Scientist: The target is the actinomycete [ribosomal protein bS18]-alanine N-acetyltransferase: MMAQQVRPMRWWDIESVMAIEEPIFGATAWSAGQFWGELARANRVYVVIDDDEGVAAYAGVLIRPPTGDIQTIAVAPRARRRGMAAAMLDHLLAMAESAGCREVLLEVRADSDDAIALYQSHGFEVIARRSGYYGPGLDALIMRHGGSSREK

The starting design is a 66-residue minibinder: QSLGLFKGGNDEEIAKMADDMVEISMKEGRTEDAKLYLRDLIEYYKNHDPEKYRIAKMFLAYLEAQ

In silico complex, binder last:
């Protein structure tokens, strides 16, 4: 995966991001304005990975030390299983840590087994479950990475 | 209505700087400056990058509506 360079998301990437966002998230997809709003705020880090066809993946984190919050992470179907989600996750965790975060949180659908496994392999642990967070019968898991105080 | 940035010399490098200044202006809360850079960029991209031309117009419209 030699072409997996994580780079900053820019305001001109948003149309390509929306082409990935809308099919994946449907009714819960962010708008272009929401992404532009995220880029306009200093306490966020948004990144993309390109492939030969253009923007293939994106992710973002809200940094409010001592806590970071993964806001979104998505990979175009054509680009899956190439380590892009992992690469972006590693990058965002490093950015959050460098900015003073001691933990990073995220919400994920409880039925997203592949995503949960990815997060667990990166040191995230389930810390809570929110019933009906995404709708009736559609629970979220709250997962956390970090915290040196997790020692015995 | 434009900043008059594009005079034929180093237009590609000026466009790269202006791209950055849109984002910097937004992060500093200087939305009116961001709009000025976008208006110049729209004129540049019209004949240099049809995709960025369209996106810049959409983004300017979004900022105007705020």
């Amino acid at each position: 995966m030699m072409a997996q360079q994580v780079r900053p998301m820019r305001w001109w990437d948003i149309e390509s991001v929306m082409a990935i966002e809308e099919p994946i998230f449907g009714a819960t997809a962010w708008s272009a304005g929401q992404f532009w709003g995220e880029l306009a705020r200093a306490n966020r880090v948004y990144v993309v990975i390109d492939d030969d066809e253009g923007v293939a993946a994106y992710a973002g984190v809200l940094i409010r030390p001592p806590t970071g919050d993964i806001q979104t992470i998505a990979v175009a179907p054509r680009a899956r299983r190439r380590g892009m989600a992992a690469a972006m996750l590693d990058h965002l965790l490093a950015m959050a840590e460098s900015a003073g975060c001691r933990e990073v949180l995220l919400e994920v659908r409880a039925d997203s087994d592949d995503a949960i496994a990815l997060y667990q392999s990166h040191g995230f642990e389930v810390i809570a479950r929110r019933s009906g967070y995404y709708g009736p019968g559609l629970d979220a898991l709250i997962m956390r990475h970090g915290g040196s105080s997790r020692e015995k | 209505q434009s900043l008059g940035l594009f005079k034929g010399g180093n237009d590609e490098e000026i466009a790269k700087m202006a791209d950055d200044m849109v984002e910097i202006s937004m992060k500093e809360g200087r939305t009116e400056d961001a709009k000025l850079y976008l208006r110049d960029l729209i004129e540049y991209y019209k004949n240099h990058d049809p995709e960025k031309y369209r996106i810049a117009k959409m983004f300017l419209a979004y900022l105007e509506a705020q």

Where do they meet?

Colleague: The binder's three helices face a patch that includes the target's Trp11, Trp12 and Trp36, its charged Arg10 and Glu15, and the small Gly33 and Ala40. Every structure and every effect on binding here is computed by a model, not measured.

Scientist: Take alanine in place of Arg54 with histidine in place of Phe59, both in the binder's third helix. Arg54 forms a salt bridge with the target's Glu15, and Phe59 rests against its Trp11 and Trp36.

Colleague: That design greatly underperforms the starting one in silico, with no reliable placement on the target. Losing a charge pair or putting a polar ring between tryptophans could each be responsible.

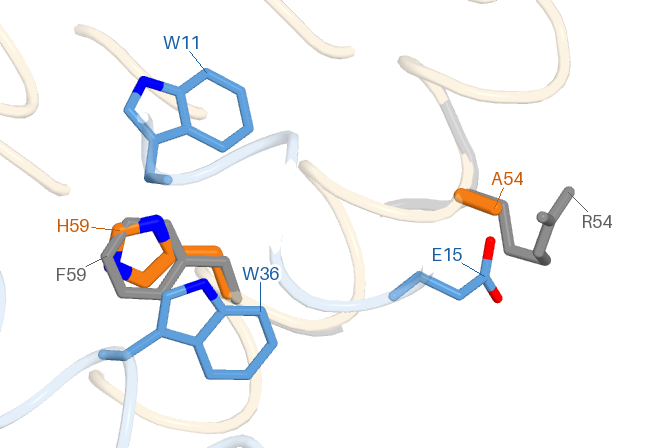
Alanine at 54 and histidine at 59 overlaid on the earlier pose near Trp11, Glu15 and Trp36, with old side chains gray, new ones orange and target residues blue. Here and below, any dashes link polar atoms that lie close in one sampled model; the discussion ignores those that don't recur across predictions.

Scientist: In the same helix, what about glutamate in place of Lys52 and serine in place of Ile55? Lys52 lies on the target's Trp12, and Ile55 touches Trp11, Trp12 and Glu15.

Colleague: The pair underperforms by a wide margin, and the binder's position becomes uncertain. Serine offers little nonpolar surface, and an acid is probably a poorer neighbor than lysine for a tryptophan ring, but their effects cannot be separated.

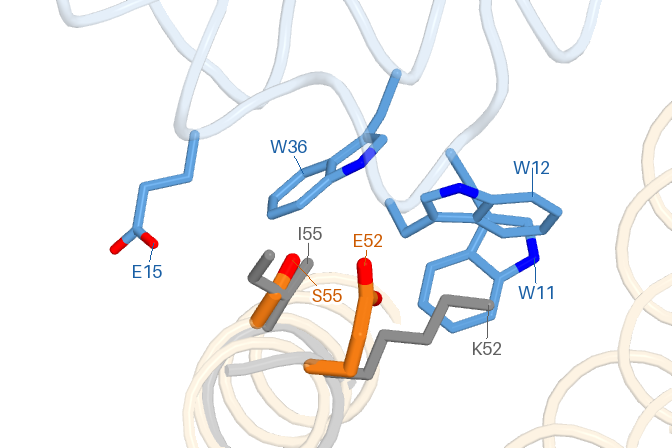
Glutamate at 52 and serine at 55, overlaid on the earlier pose by Trp11, Trp12 and Glu15.

Scientist: And aspartate in place of Glu51, which sits in the third helix close to the target's Glu15?

Colleague: This outperforms the starting design in silico and becomes the current lead. Asp51 makes no lasting contact with the target. Being one carbon shorter, it probably keeps its negative charge away from Glu15 and eases the repulsion.

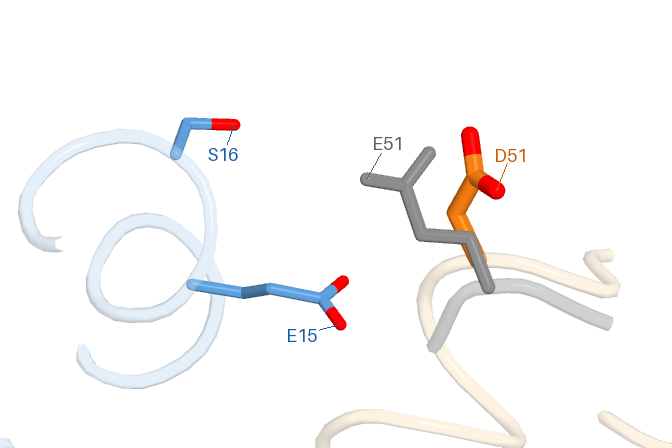
Aspartate in place of Glu51, with the target's Glu15 and Ser16.

Scientist: Keeping Asp51, suppose we put aspartate in place of both Glu23 and Lys52. Glu23, in the first helix, pairs with the target's Arg10, while Lys52 leans on Trp12.

Colleague: The result falls far below the current lead, and no convincing complex emerges. Position 23 keeps its charge while 52 reverses its own and loses length, so I suspect 52, though neither replacement is isolated.

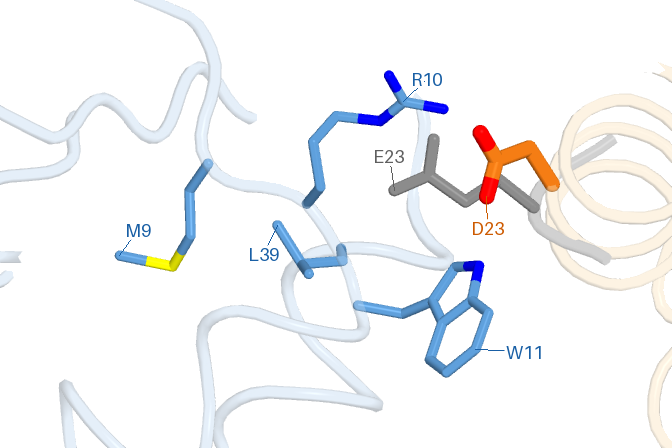
Aspartate in place of Glu23, overlaid on the earlier pose near Arg10, Trp11 and Leu39.

Scientist: How about lysine in place of Phe59, the ring touching the target's Trp11 and Trp36?

Colleague: Alone, that is enough to underperform heavily, leaving the docking unresolved. A flexible, charged chain seems a poor substitute for a flat ring between two tryptophans.

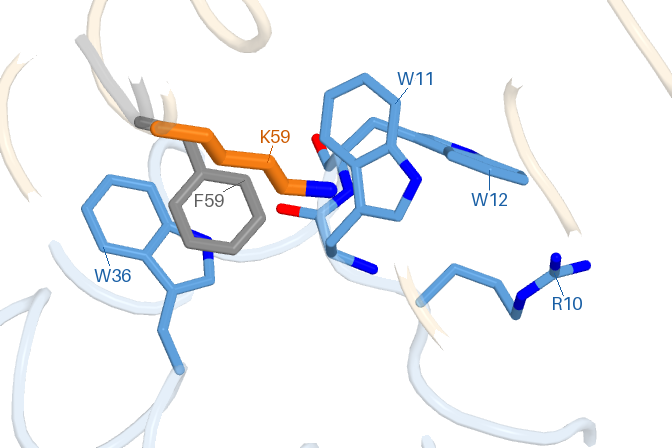
Lysine at 59, overlaid on the earlier pose by Trp11 and Trp36.

Scientist: In the current lead, Leu41 of the second helix touches the target's Trp11. What does alanine in place of Leu41 do?

Colleague: It underperforms badly in silico, without a dependable binding arrangement. A methyl group probably leaves a gap beside Trp11, and it may also loosen the binder's own core.

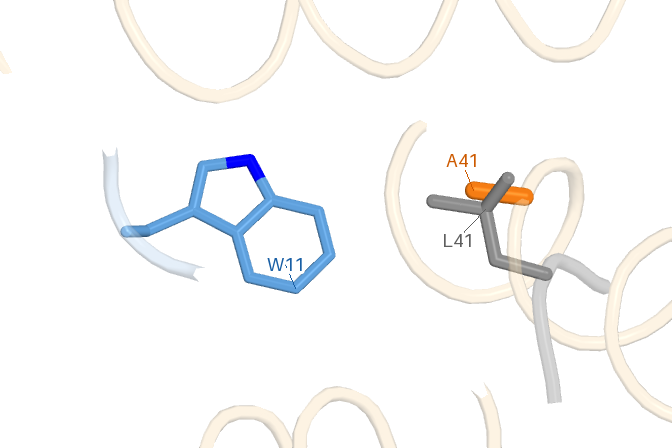
Alanine in place of Leu41, with the target's Trp11.

Scientist: What about alanine in place of Glu23, the salt-bridge partner of the target's Arg10?

Colleague: It underperforms the current lead, though not drastically. Ala23 has no stable contact, and the interface shifts. The binder's Asp19 loses its backbone hydrogen bond to Trp11, Leu41 gives way to Tyr45 against that ring, and Lys27 leaves the target's Ala40 to bond with the Arg41 backbone. The acid at 23 apparently helps position the first helix.

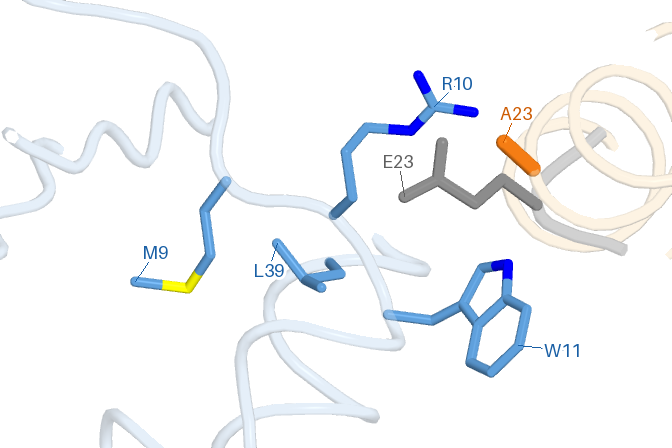
Alanine in place of Glu23, near Arg10, Trp11 and Leu39.

Scientist: Consider lysine in place of Glu43 with leucine in place of Phe59. Glu43, in the second helix, has no regular target contact, whereas Phe59 touches Trp11 and Trp36.

Colleague: Together they underperform sharply, and the model cannot settle on a complex. Leucine is nonpolar but lacks an aromatic face, which may matter here. The charge reversal could also disturb the binder itself.

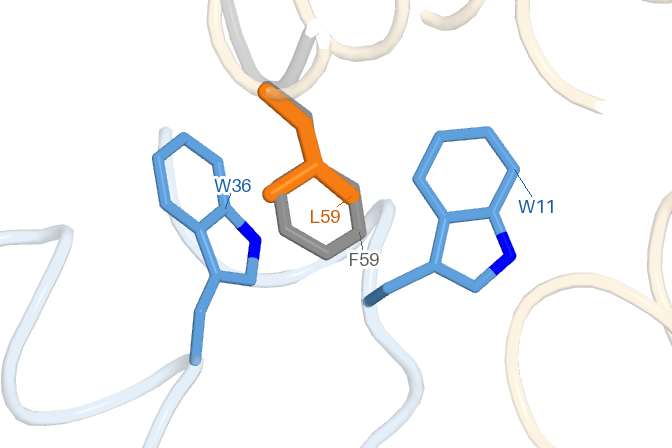
Leucine at 59, overlaid on the earlier pose by Trp11 and Trp36.

Scientist: And just aspartate in place of Phe59, against those same tryptophans?

Colleague: That lands far behind the current lead, with no trustworthy pose. Burying a short carboxylate among aromatic rings would strip away its water without supplying a charged partner.

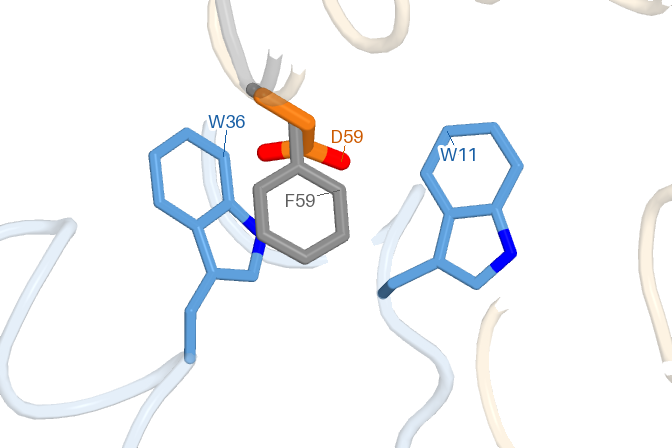
Aspartate at 59, overlaid on the earlier pose by Trp11 and Trp36.

Scientist: Leu38 in the second helix also lies against the target's Trp11. How does proline in place of Leu38 fare?

Colleague: It underperforms severely, and its placement is unclear. Proline lacks the backbone hydrogen that a helix needs, so it may distort the fold as well as remove leucine's contact.

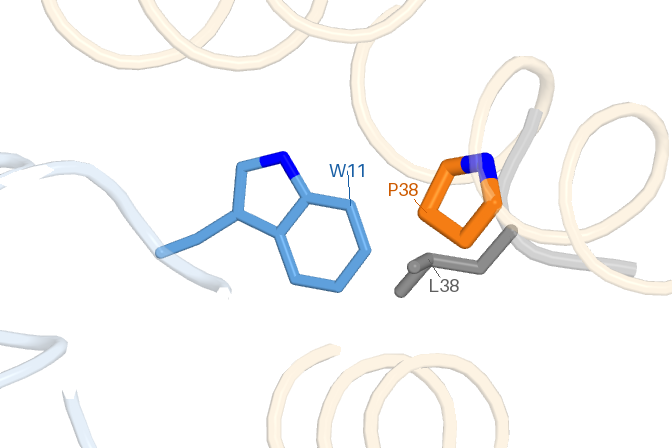
Proline in place of Leu38, with the target's Trp11.

Scientist: Take methionine in place of Phe59 with histidine in place of Tyr62. Phe59 touches the target's Trp11 and Trp36, and Tyr62, a helical turn along, covers Gly33 and Trp36.

Colleague: In silico the combination is much weaker than the current lead and yields no well-defined complex. Both large rings beside Trp36 are replaced at once, so either loss might explain it.

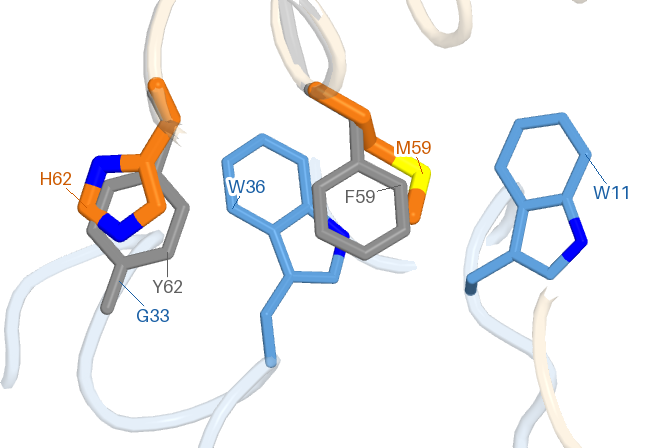
Methionine at 59 and histidine at 62, overlaid on the earlier pose by Trp11, Gly33 and Trp36.

Scientist: What about aspartate in place of Glu23 with tyrosine in place of Phe59? The old residues contact the target's Arg10 and its Trp11 and Trp36, respectively.

Colleague: This design greatly outperforms the current lead and takes over, carrying Asp51 with it. Asp23 keeps the salt bridge, touches Trp11 and hydrogen-bonds to its backbone. Tyr59 retains both tryptophans, and the binder's Lys27 gains a hydrogen bond to the target's Leu39 backbone. The shorter acid may allow a closer fit, but the credit belongs to the pair. Evidently Asp23 can be accommodated, which adds to my suspicion of Asp52 earlier.

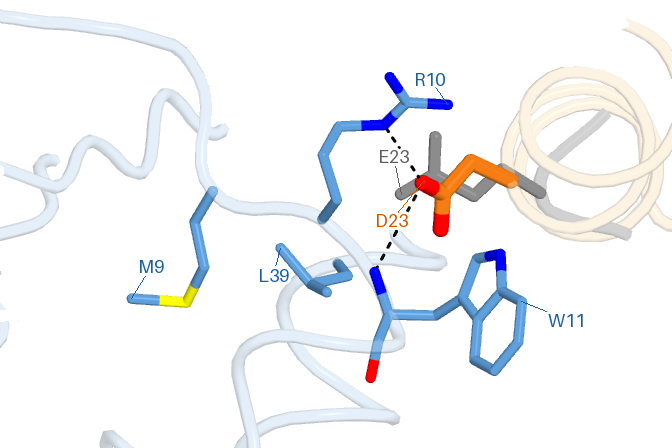
Aspartate in place of Glu23, with Arg10, Trp11 and Leu39.

Scientist: From there, take glutamine in place of Ile55 and lysine in place of Tyr62. Ile55 now touches the target's Trp12, Glu15 and Trp36. Tyr62 covers Gly33 and Trp36 and hydrogen-bonds to the Gly33 backbone.

Colleague: A large drop follows, with no credible docking. Both replacements put flexible, polar chains against tryptophans, so lost nonpolar packing is plausible at either position.

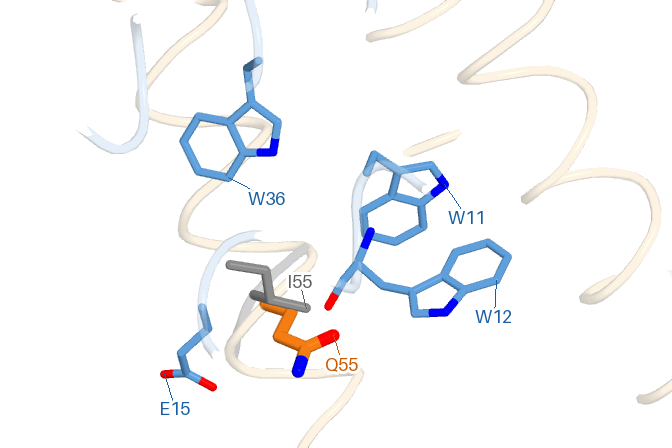
Glutamine at 55, overlaid on the earlier pose by Trp12, Glu15 and Trp36.

Scientist: And tryptophan in place of Lys27, with lysine in place of Tyr62? Lys27, in the first helix, bonds to the target's Leu39 backbone and touches Ala40, while Tyr62 sits on Gly33 and Trp36.

Colleague: This too underperforms by a long way, its pose undetermined. Tryptophan may crowd the loop after Ala40. Lys62 is shared with the previous design, which casts suspicion on it without isolating it.

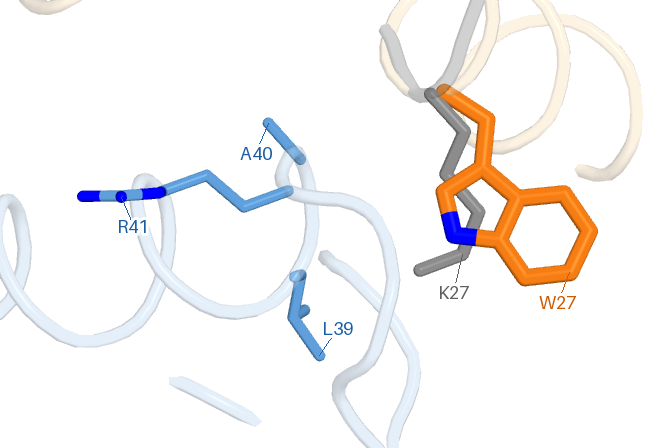
Tryptophan at 27, overlaid on the earlier pose by Leu39, Ala40 and Arg41.

Scientist: What about only glutamate in place of Lys27, at that contact with the target's Leu39 and Ala40?

Colleague: It plainly underperforms the current lead. Glu27 touches the target's Ala42 instead. Lysine can donate a hydrogen bond to a backbone carbonyl and a carboxylate cannot, which likely accounts for the decline.

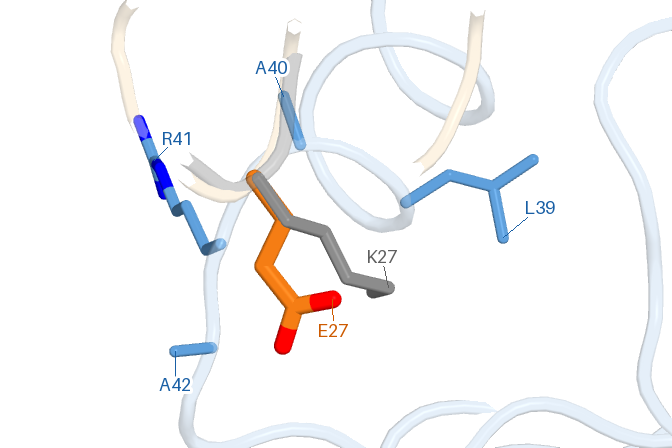
Glutamate in place of Lys27, near Leu39, Ala40 and Ala42.

Scientist: Then tyrosine in place of Asp23, which engages the target's Arg10 and Trp11?

Colleague: The design underperforms greatly in silico. Tyr23 only grazes the target's Leu39, and the shift seen with alanine recurs: the binder's Asp19 and Leu41 lose their contacts with Trp11, Tyr45 moves in, and Lys27 leaves Ala40 for the Arg41 backbone. Since small and large neutral residues both do this, the missing acid is the likely cause.

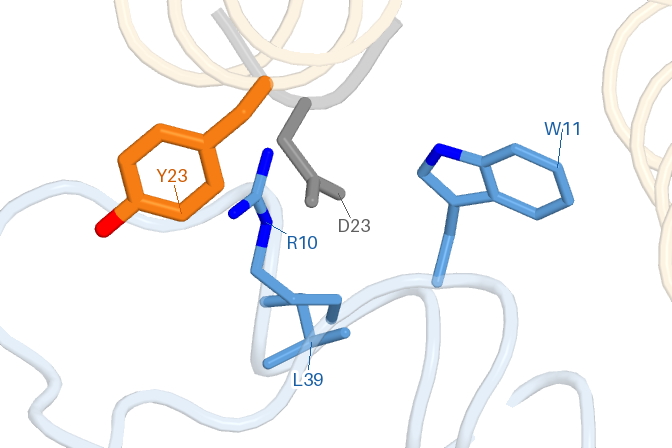
Tyrosine in place of Asp23, near Arg10, Trp11 and Leu39.

Scientist: How does histidine in place of Tyr59 do against the target's Trp11 and Trp36?

Colleague: It trails the current lead by a large margin. His59 still touches both tryptophans, so the contacts alone don't explain it. Perhaps the smaller, more polar ring fills the space less well.

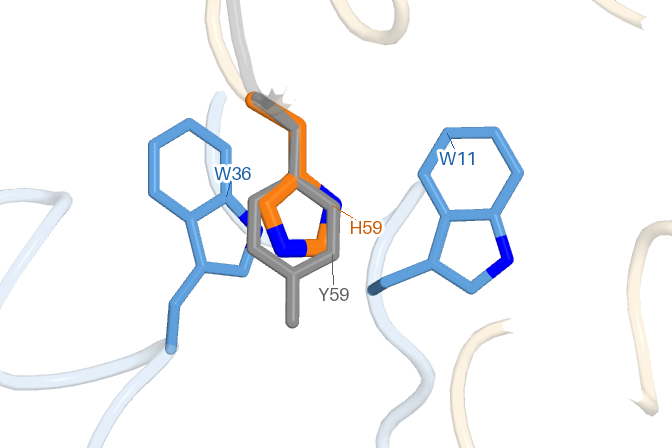
Histidine in place of Tyr59, with Trp11 and Trp36.

Scientist: Take phenylalanine in place of Asp19 with tryptophan in place of Tyr59. Asp19, in the first helix, touches the target's Trp12 and makes a backbone hydrogen bond to Trp11. Tyr59 meets Trp11 and Trp36.

Colleague: They underperform steeply, and no clear bound arrangement appears. Both add bulk around Trp11, so crowding is possible, but neither can be singled out.

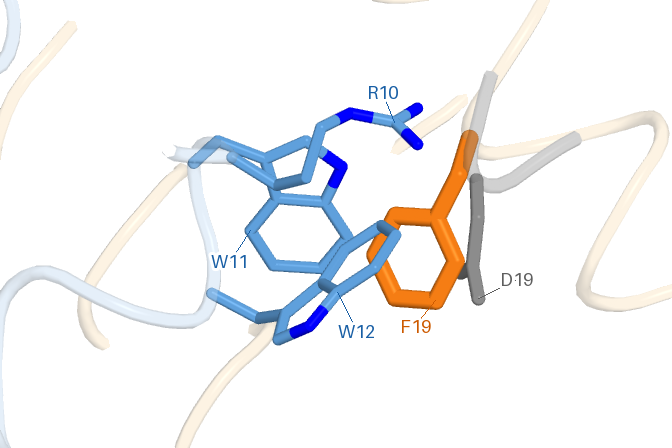
Phenylalanine at 19, overlaid on the earlier pose by Arg10, Trp11 and Trp12.

Scientist: And valine in place of Ile55, which touches the target's Trp12, Glu15 and Trp36?

Colleague: That outperforms the current lead in silico and replaces it. Val55 contacts Trp11, Trp12 and Glu15, while the binder's Met58 regains its contact with Trp36. Valine stays branched and nonpolar, and being a carbon smaller may let the third helix settle more snugly.

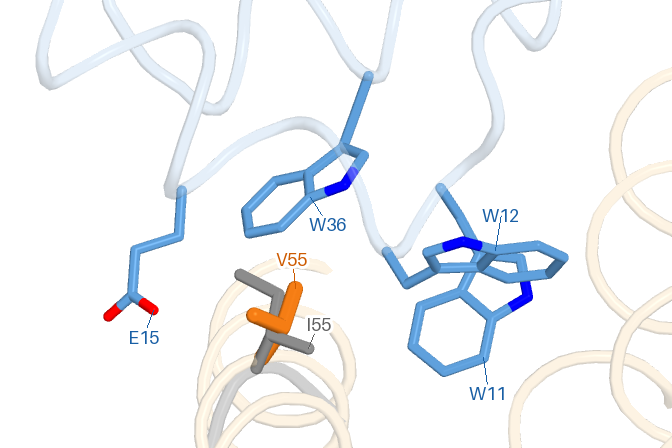
Valine in place of Ile55, with Trp11, Trp12, Glu15 and Trp36.

Scientist: Which design is best overall?

Colleague: That one, with Asp23, Asp51, Val55 and Tyr59. It far outperforms the starting design in silico, and its interface is predicted with confidence. Its sequence is: QSLGLFKGGNDEEIAKMADDMVDISMKEGRTEDAKLYLRDLIEYYKNHDPDKYRVAKMYLAYLEAQ

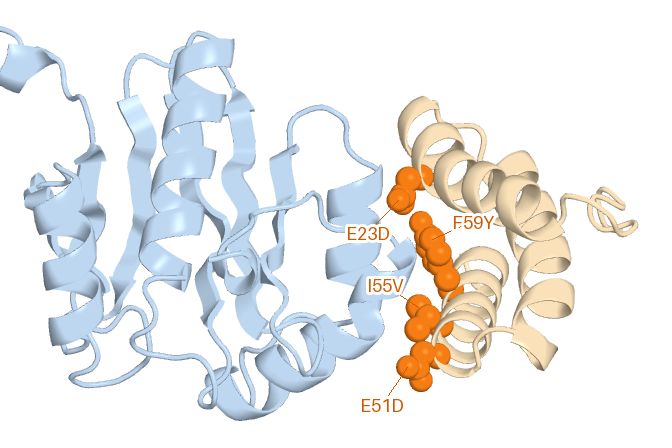
The final complex, with the target pale blue, the binder pale orange and side chains that differ from the start as orange spheres.

Scientist: So what does this target want from a binder?

Colleague: The predictions favor a nonpolar cradle for the target's Trp11, built from the binder's Val22, Leu38, Leu41, Val55, Ala56 and Tyr59. Position 55 suits a compact branched residue, and 59 a six-membered aromatic ring, which joins Met58 and Tyr62 on Trp36.

Around that core, they favor an acid at 23 facing the target's Arg10, a hydrogen-bond donor such as lysine at 27 for the Leu39 backbone, and the shorter acid at 51 near Glu15. The binder's Asp19, Lys52, Arg54 and Tyr62 look worth keeping, though they change only in paired replacements. The predictions disfavor charge or histidine at 59, a neutral residue at 23, an acid at 27, trimming Leu41 to alanine, and proline at 38 in the second helix.